# Side-chain edits in a minibinder against a MarR-type protein

The target was a helix-turn-helix MarR-type domain-containing protein from Rhodobacterales. Its site comprised helices rich in basic and aromatic residues, together with a loop.

Target sequence: MKNQADQIEAEAAATLLERMIRDIYGDKGSSAVQPLQWSILRYLRKTPADRNELRWIARYLGLTRAPVARALKTLESRGYVEQAISPADNRTKTVSLTVEGREKLNEDPIKVIADRILSLPKAEKLQFIRSIRTISLNLKSAPDDSNSKDPPSGG

Starting 69-residue minibinder: SLLKVMKSKKFKELVKLFAGDEGLKKMKKLEKKYEKNGFKNFTDEEHDFSFIVFFQIGFDELEEYLNNQ

Predicted structure:
Amino acid sequence: MKNQADQIEAEAAATLLERMIRDIYGDKGSSAVQPLQWSILRYLRKTPADRNELRWIARYLGLTRAPVARALKTLESRGYVEQAISPADNRTKTVSLTVEGREKLNEDPIKVIADRILSLPKAEKLQFIRSIRTISLNLKSAPDDSNSKDPPSGG
Amino acid sequence: SLLKVMKSKKFKELVKLFAGDEGLKKMKKLEKKYEKNGFKNFTDEEHDFSFIVFFQIGFDELEEYLNNQ
Repeated sequence: MKNQADQIEAEAAATLLERMIRDIYGDKGSSAVQPLQWSILRYLRKTPADRNELRWIARYLGLTRAPVARALKTLESRGYVEQAISPADNRTKTVSLTVEGREKLNEDPIKVIADRILSLPKAEKLQFIRSIRTISLNLKSAPDDSNSKDPPSGG
Repeated sequence: SLLKVMKSKKFKELVKLFAGDEGLKKMKKLEKKYEKNGFKNFTDEEHDFSFIVFFQIGFDELEEYLNNQ
């Protein structure tokens, strides 16, 4: 009984999270930066330049290389990123944000959700931020690591 | 540079706050691995962990902060 009500409430909260993310990308105009393109721009702003290659971007996004390459091409044509042949490996390209790309991120729709988090009472805000970090890290854990324990000590 | 940021006190404080003592241990191991061979020998789990940490900390913003002090 108690577990069933908790499950329903947790699934509703997860559904609201999905809806909030979908809602911030409402503008579909031909000149609008698309959700995948925003994800690439955020990646380039938030991660070390040493991992700014198509393969790493695609791995982070959980996508094959083709859709990411197409998105990069569009971002480059709009002046938000640059691509260059890697000096270490001429079969790979490195990607970097331009000044215009960095400035475009000031308009990132993720800020709408960030502002809603900031509007929470201080204790609720801090707890929400800690909780989402915990949930995010647990999604990367191996499935079912229960009963993990230290071997018996022999000294 | 990546190593300068990873060795900084502020980065280590943020990793500990975000991912605890165990997260800090993992990141210290990754620092050593990165120093030797860059990202070449990272496992998939190590890549995923480092992606989350760098993203949550805002690595690029921290690097700018440290460079402007």

All structures and binding changes were computed, and none was measured in the laboratory. Each trial edited the template, the best binder up to that point.

## Histidine 47 to leucine and aspartate 60 to serine

Binder His47, in helix 4, hydrogen-bonded to target Arg51 and touched Trp56. Binder Asp60, in helix 5, formed salt bridges with target Arg45 and Arg102. Following both edits, the binder was predicted to bind much more tightly and became the template. Leu47 lay against target Trp56 and Arg59, while Ser60 made a backbone-to-backbone hydrogen bond with target Lys46. That pairing may have anchored helix 5, but neither edit was tested alone.

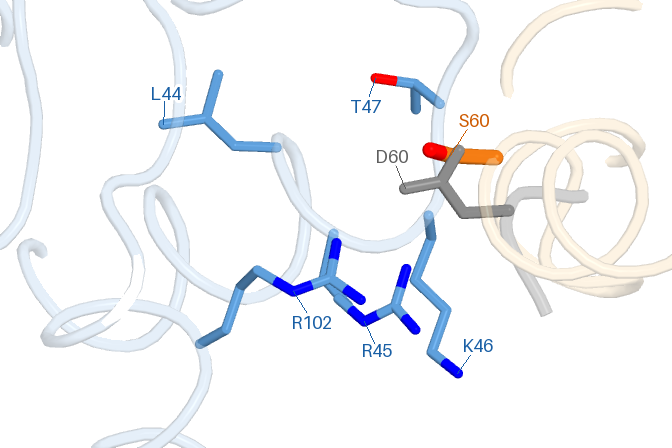
Aspartate 60 to serine near target Arg45, Lys46 and Arg102, with the old side chain gray, the new orange and target residues blue. These views use one predicted model apiece and draw its polar contacts as dashes; the text counts only contacts that most of the models share.

## Aspartate 48 to glutamate and phenylalanine 54 to aspartate

In helix 4, binder Asp48 formed a salt bridge with target Arg59, and binder Phe54 rested on target Pro48. In silico, the pair looked like a large downgrade. Glu48 only grazed the arginine, and Asp54 left the proline for target Arg51. Either loss could have outweighed the new salt bridge.

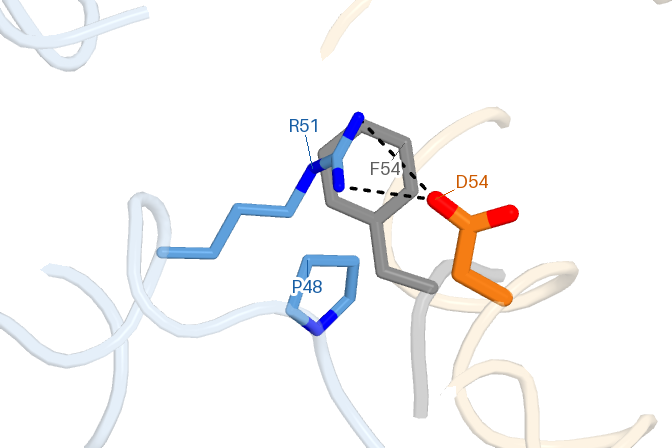
Phenylalanine 54 to aspartate near target Pro48 and Arg51.

## Leucine 2 to glutamate

Binder Leu2, in helix 1, contacted target Pro48 and Asp50. The computed verdict was reduced binding. Glu2 kept both contacts and hydrogen-bonded to the Asp50 backbone, but the neighboring negative charges probably repelled each other.

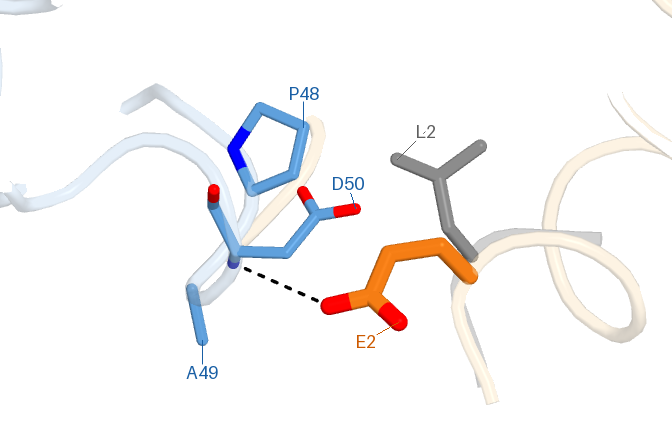
Leucine 2 to glutamate near target Pro48 and Asp50.

## Leucine 2 to valine

Valine replaced the same binder leucine beside target Pro48 and Asp50. The edit weakened predicted binding. Val2 scarcely reached either residue, suggesting that it was too short.

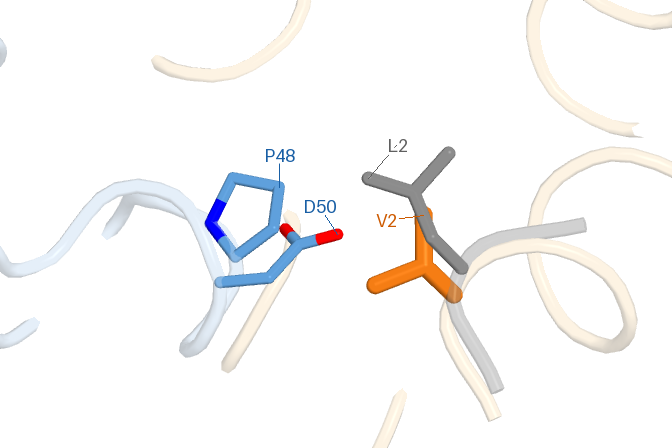
Leucine 2 to valine near target Pro48 and Asp50.

## Phenylalanine 59 to aspartate

Binder Phe59, in helix 5, covered target Pro48 and made a backbone hydrogen bond with Lys46. Aspartate greatly weakened the modelled interaction. It kept both contacts and added a salt bridge to target Arg51, but binder Leu2 and Phe54 lost the proline. The charge probably disrupted this nonpolar cluster.

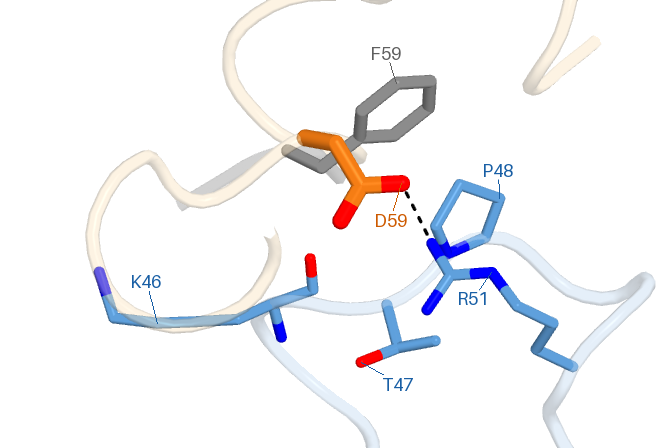
Phenylalanine 59 to aspartate near target Lys46, Pro48 and Arg51.

## Phenylalanine 39 to tryptophan

Binder Phe39, in a loop, lay against target Arg51. With tryptophan, the binder was expected to bind more tightly and became the template. Trp39 kept that contact and hydrogen-bonded to target Asp50, plausibly through the ring NH that phenylalanine lacks.

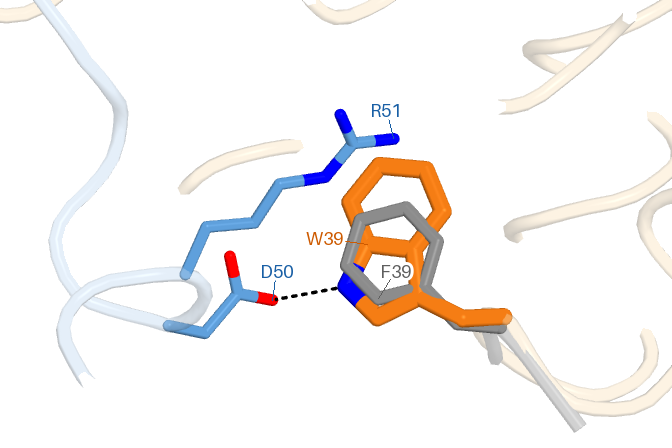
Phenylalanine 39 to tryptophan near target Asp50 and Arg51.

## Phenylalanine 59 to asparagine

Asparagine replaced the binder ring that covered target Pro48 beside Lys46. In the model, this was a large downgrade. Asn59 retained the proline contact and the backbone bond to the lysine. Because a neutral residue also fared poorly, losing the large nonpolar ring probably mattered beyond any effect of charge.

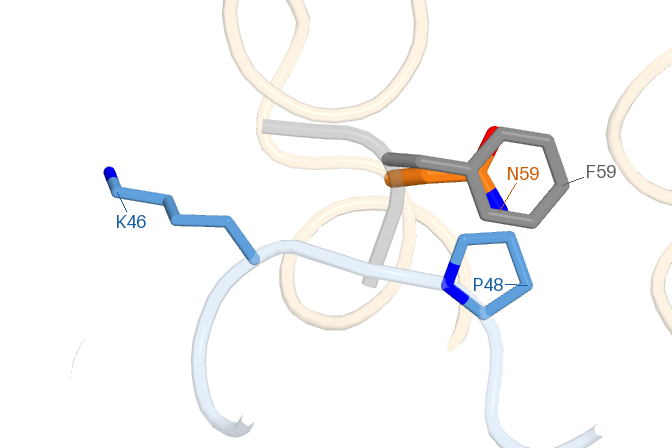
Phenylalanine 59 to asparagine near target Lys46 and Pro48.

## Glutamate 64 to tyrosine

Binder Glu64, in helix 5, formed salt bridges with target Arg45 and Arg102. The predicted result was sharply reduced binding. Tyr64 found no stable contact with the target, suggesting that the two arginines needed an acidic partner here.

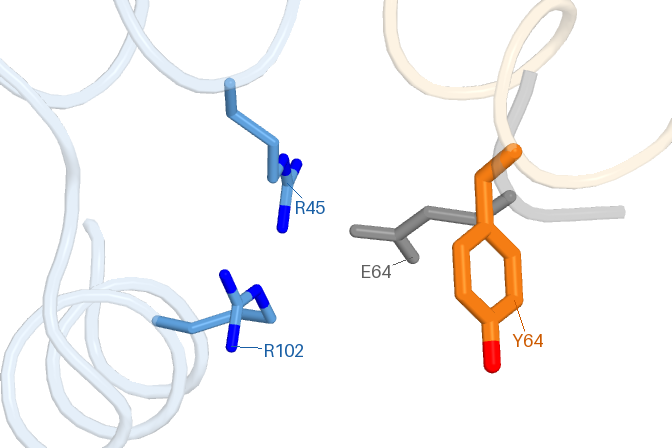
Glutamate 64 to tyrosine near target Arg45 and Arg102.

## Glutamate 61 to aspartate

Binder Glu61, also in helix 5, lay against target Arg45 and formed a salt bridge with Lys46. Shortening it greatly weakened computed binding. Asp61 formed salt bridges with both residues, although it no longer packed against the arginine. The contacts did not explain so large a drop.

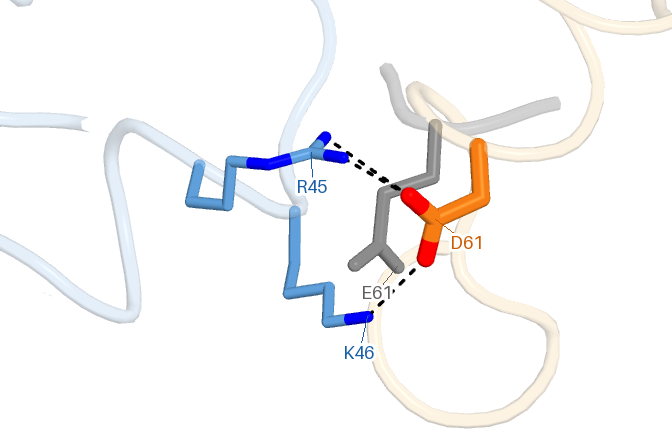
Glutamate 61 to aspartate near target Arg45 and Lys46.

## Leucine 2 to isoleucine

In this template, binder Leu2 touched only target Pro48. Its isomer weakened the predicted interaction. Ile2 reached both Pro48 and Asp50, so its own contacts offered no explanation. Branching near the backbone, shared with valine, may have suited the helix less well.

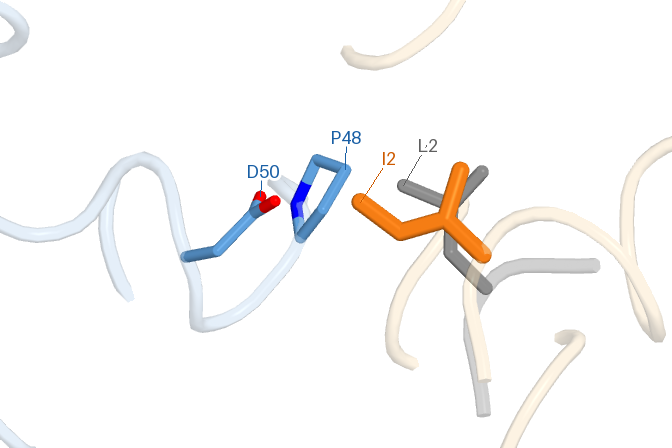
Leucine 2 to isoleucine near target Pro48 and Asp50.

## Tryptophan 39 to histidine

Binder Trp39 hydrogen-bonded to target Asp50 and rested on Arg51. With histidine, the binder was predicted to bind about as tightly as the template, which was retained. His39 hydrogen-bonded to both residues and touched target Trp56. A ring able to donate a hydrogen bond seemed more important than ring size.

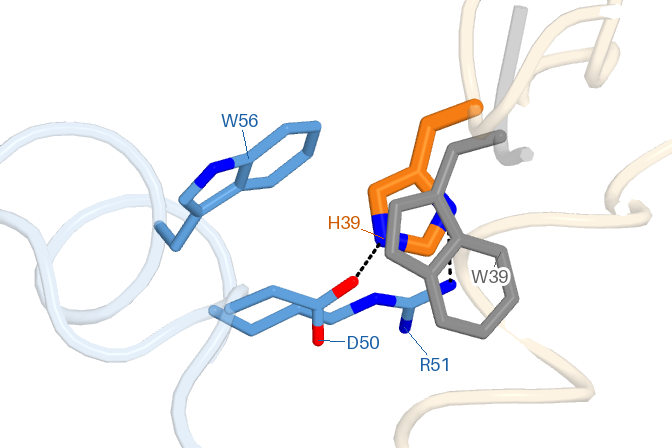
Tryptophan 39 to histidine near target Asp50, Arg51 and Trp56.

## Phenylalanine 18 to methionine

Binder Phe18, in helix 2, packed against target Arg133 and Leu137. In silico, methionine looked like a downgrade. Met18 kept only the arginine contact, and binder Leu17 lost its backbone hydrogen bond to that residue. The rigid ring may have supported this patch better.

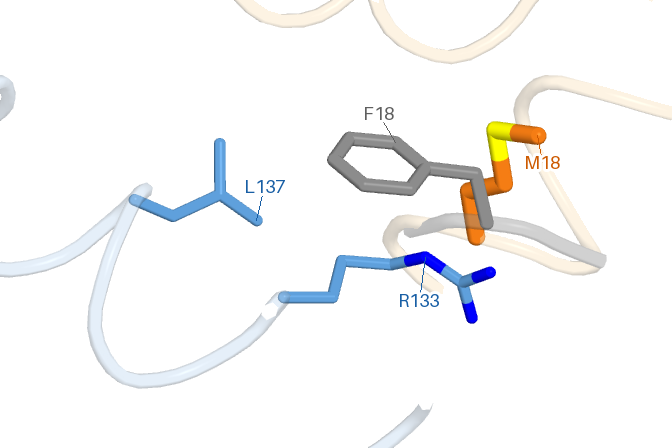
Phenylalanine 18 to methionine near target Arg133 and Leu137.

## Phenylalanine 54 to leucine

Binder Phe54 contacted target Pro48 and Arg51. The modelled verdict on leucine was reduced binding. Leu54 touched only the proline, suggesting that a broad aromatic face spanned the site better.

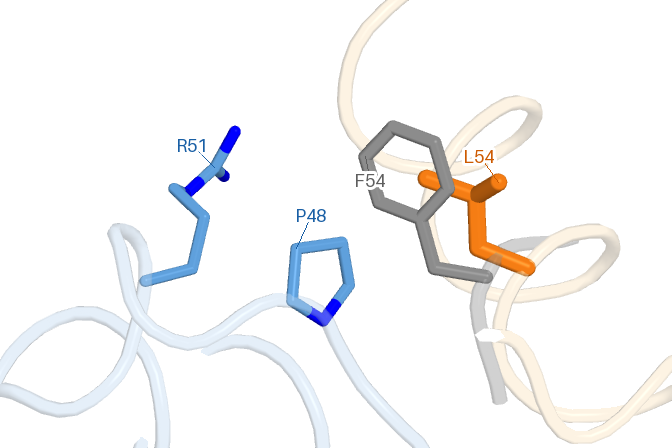
Phenylalanine 54 to leucine near target Pro48 and Arg51.

## Phenylalanine 18 to tyrosine and serine 60 to tyrosine

Binder Phe18 touched target Arg133 and Leu137, while binder Ser60 sat against target Lys46. Together, the tyrosines greatly weakened predicted binding. The complex could not be modelled reliably, so no new contacts could be assigned. Crowding at position 60 was one possibility, but either edit could have been responsible.

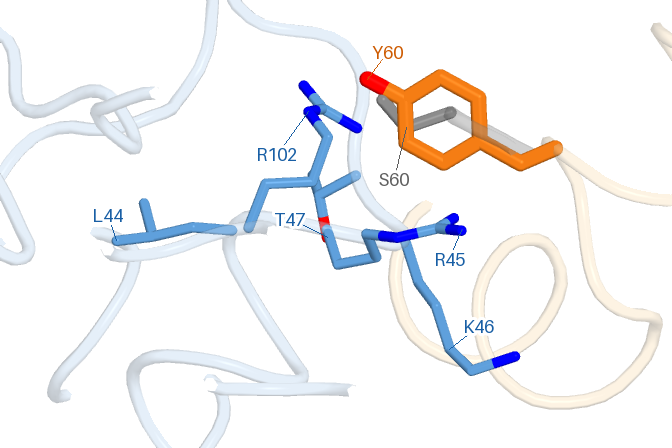
Serine 60 to tyrosine near target Arg45, Lys46 and Thr47.

## Phenylalanine 55 to aspartate and serine 60 to aspartate

Binder Phe55, in helix 4, nestled among target Arg42, Tyr43, Lys46 and Tyr60, and binder Ser60 paired with the Lys46 backbone. These edits greatly weakened the computed interaction. Asp55 made only a backbone hydrogen bond to the lysine, while Asp60 gave up its pairing and turned to target Arg45 and Arg102. Lost aromatic packing and the lost pairing were both plausible causes.

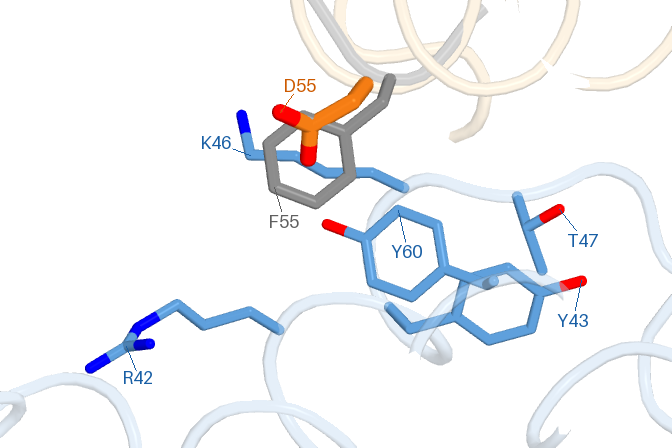
Phenylalanine 55 to aspartate near target Arg42, Tyr43, Lys46 and Tyr60.

## Phenylalanine 51 to aspartate

Binder Phe51, in helix 4, contacted target Tyr43, Arg51, Trp56, Arg59 and Tyr60. Following the edit, the binder was predicted to bind more tightly and became the template. Asp51 formed a salt bridge with target Arg51 and still touched Tyr60. Despite its extensive contacts, the ring may have been too bulky here.

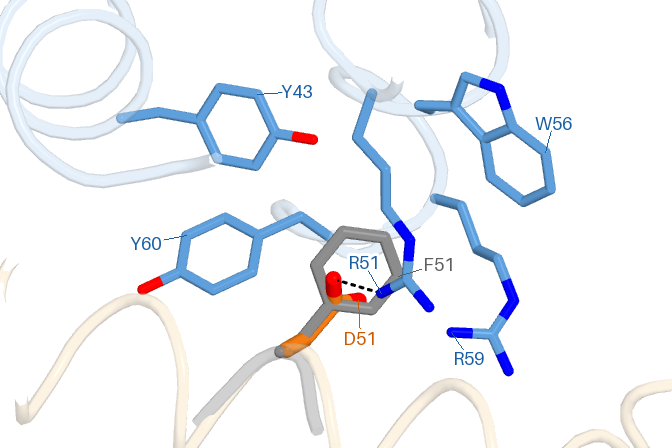
Phenylalanine 51 to aspartate near target Arg51, Trp56 and Tyr60.

## Leucine 47 to histidine and aspartate 51 to methionine

Binder Leu47 lay against target Trp56 and Arg59, with a backbone hydrogen bond to Arg51. Binder Asp51 paired with target Arg51 and touched Tyr60. In the model, the edits were an upgrade, and both entered the template. The restored His47 hydrogen-bonded to target Arg51 and touched Trp56, while Met51 packed among target Tyr43, Thr47, Arg51 and Tyr60. A flexible chain may have filled this space without crowding it, although the two contributions were not separated.

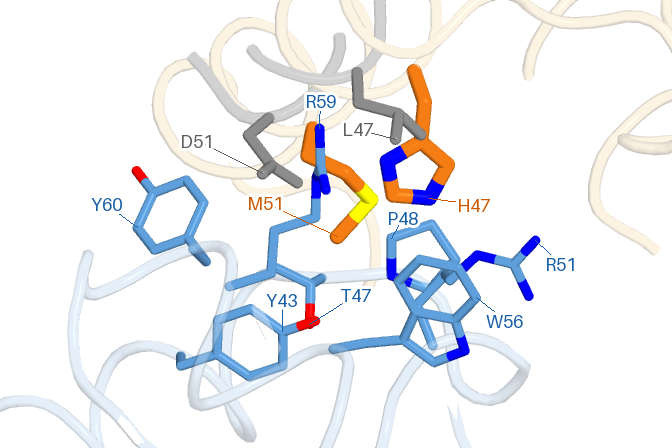
Aspartate 51 to methionine and leucine 47 to histidine near target Tyr43, Arg51, Trp56 and Tyr60.

## Phenylalanine 55 to glutamine and phenylalanine 59 to leucine

Binder Phe55 contacted target Arg42, Tyr43, Lys46, Thr47 and Tyr60, and binder Phe59 covered target Pro48 beside Lys46. The predicted verdict was greatly reduced binding. Gln55 hydrogen-bonded to the target Tyr43 backbone but lost Arg42 and Thr47. Leu59 still touched the proline, yet both it and binder Ser60 lost their backbone bonds to target Lys46. Removing the two rings probably unseated this segment, with each edit's share unresolved.

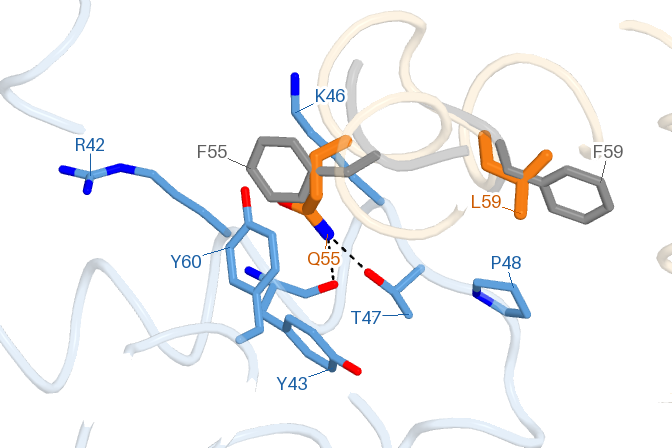
Phenylalanine 55 to glutamine and phenylalanine 59 to leucine near target Tyr43, Lys46, Pro48 and Tyr60.

## The final design and the target's preferences

The best design differed from the start by phenylalanine 39 to tryptophan, phenylalanine 51 to methionine and aspartate 60 to serine. It was predicted to bind much more strongly, through a confidently modelled interface.

Final sequence: SLLKVMKSKKFKELVKLFAGDEGLKKMKKLEKKYEKNGWKNFTDEEHDFSMIVFFQIGFSELEEYLNNQ

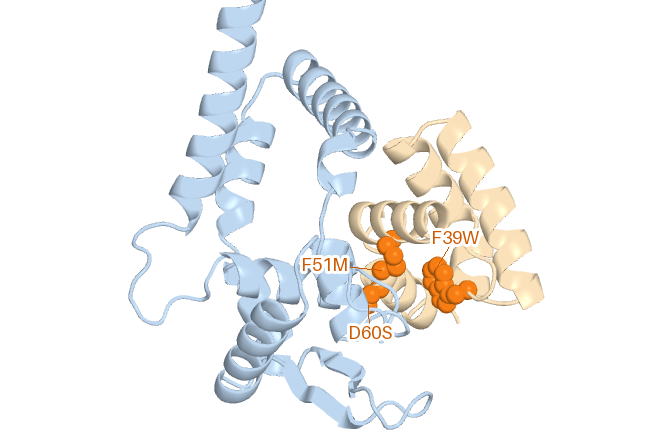
The final complex, with the target pale blue, the binder pale orange and side chains differing from the start as orange spheres.

The predictions favored nonpolar cover for target Pro48 from binder Leu2, Phe54 and Phe59, with binder Phe18 against target Arg133. They also favored glutamates at binder positions 61 and 64, facing target Arg45, Lys46 and Arg102, and a hydrogen-bonding ring at position 39, facing target Asp50. At binder position 51, aspartate, or methionine together with His47, was preferred to phenylalanine. Support for binder Asp48, Phe55 and a small Ser60 beside target Lys46 came only from combined edits.

The predictions disfavored acidic residues around target Pro48 and Asp50, shortening binder Glu61, and replacing the rings that covered the proline. Although the site was basic, an added salt bridge did not reliably compensate for lost packing.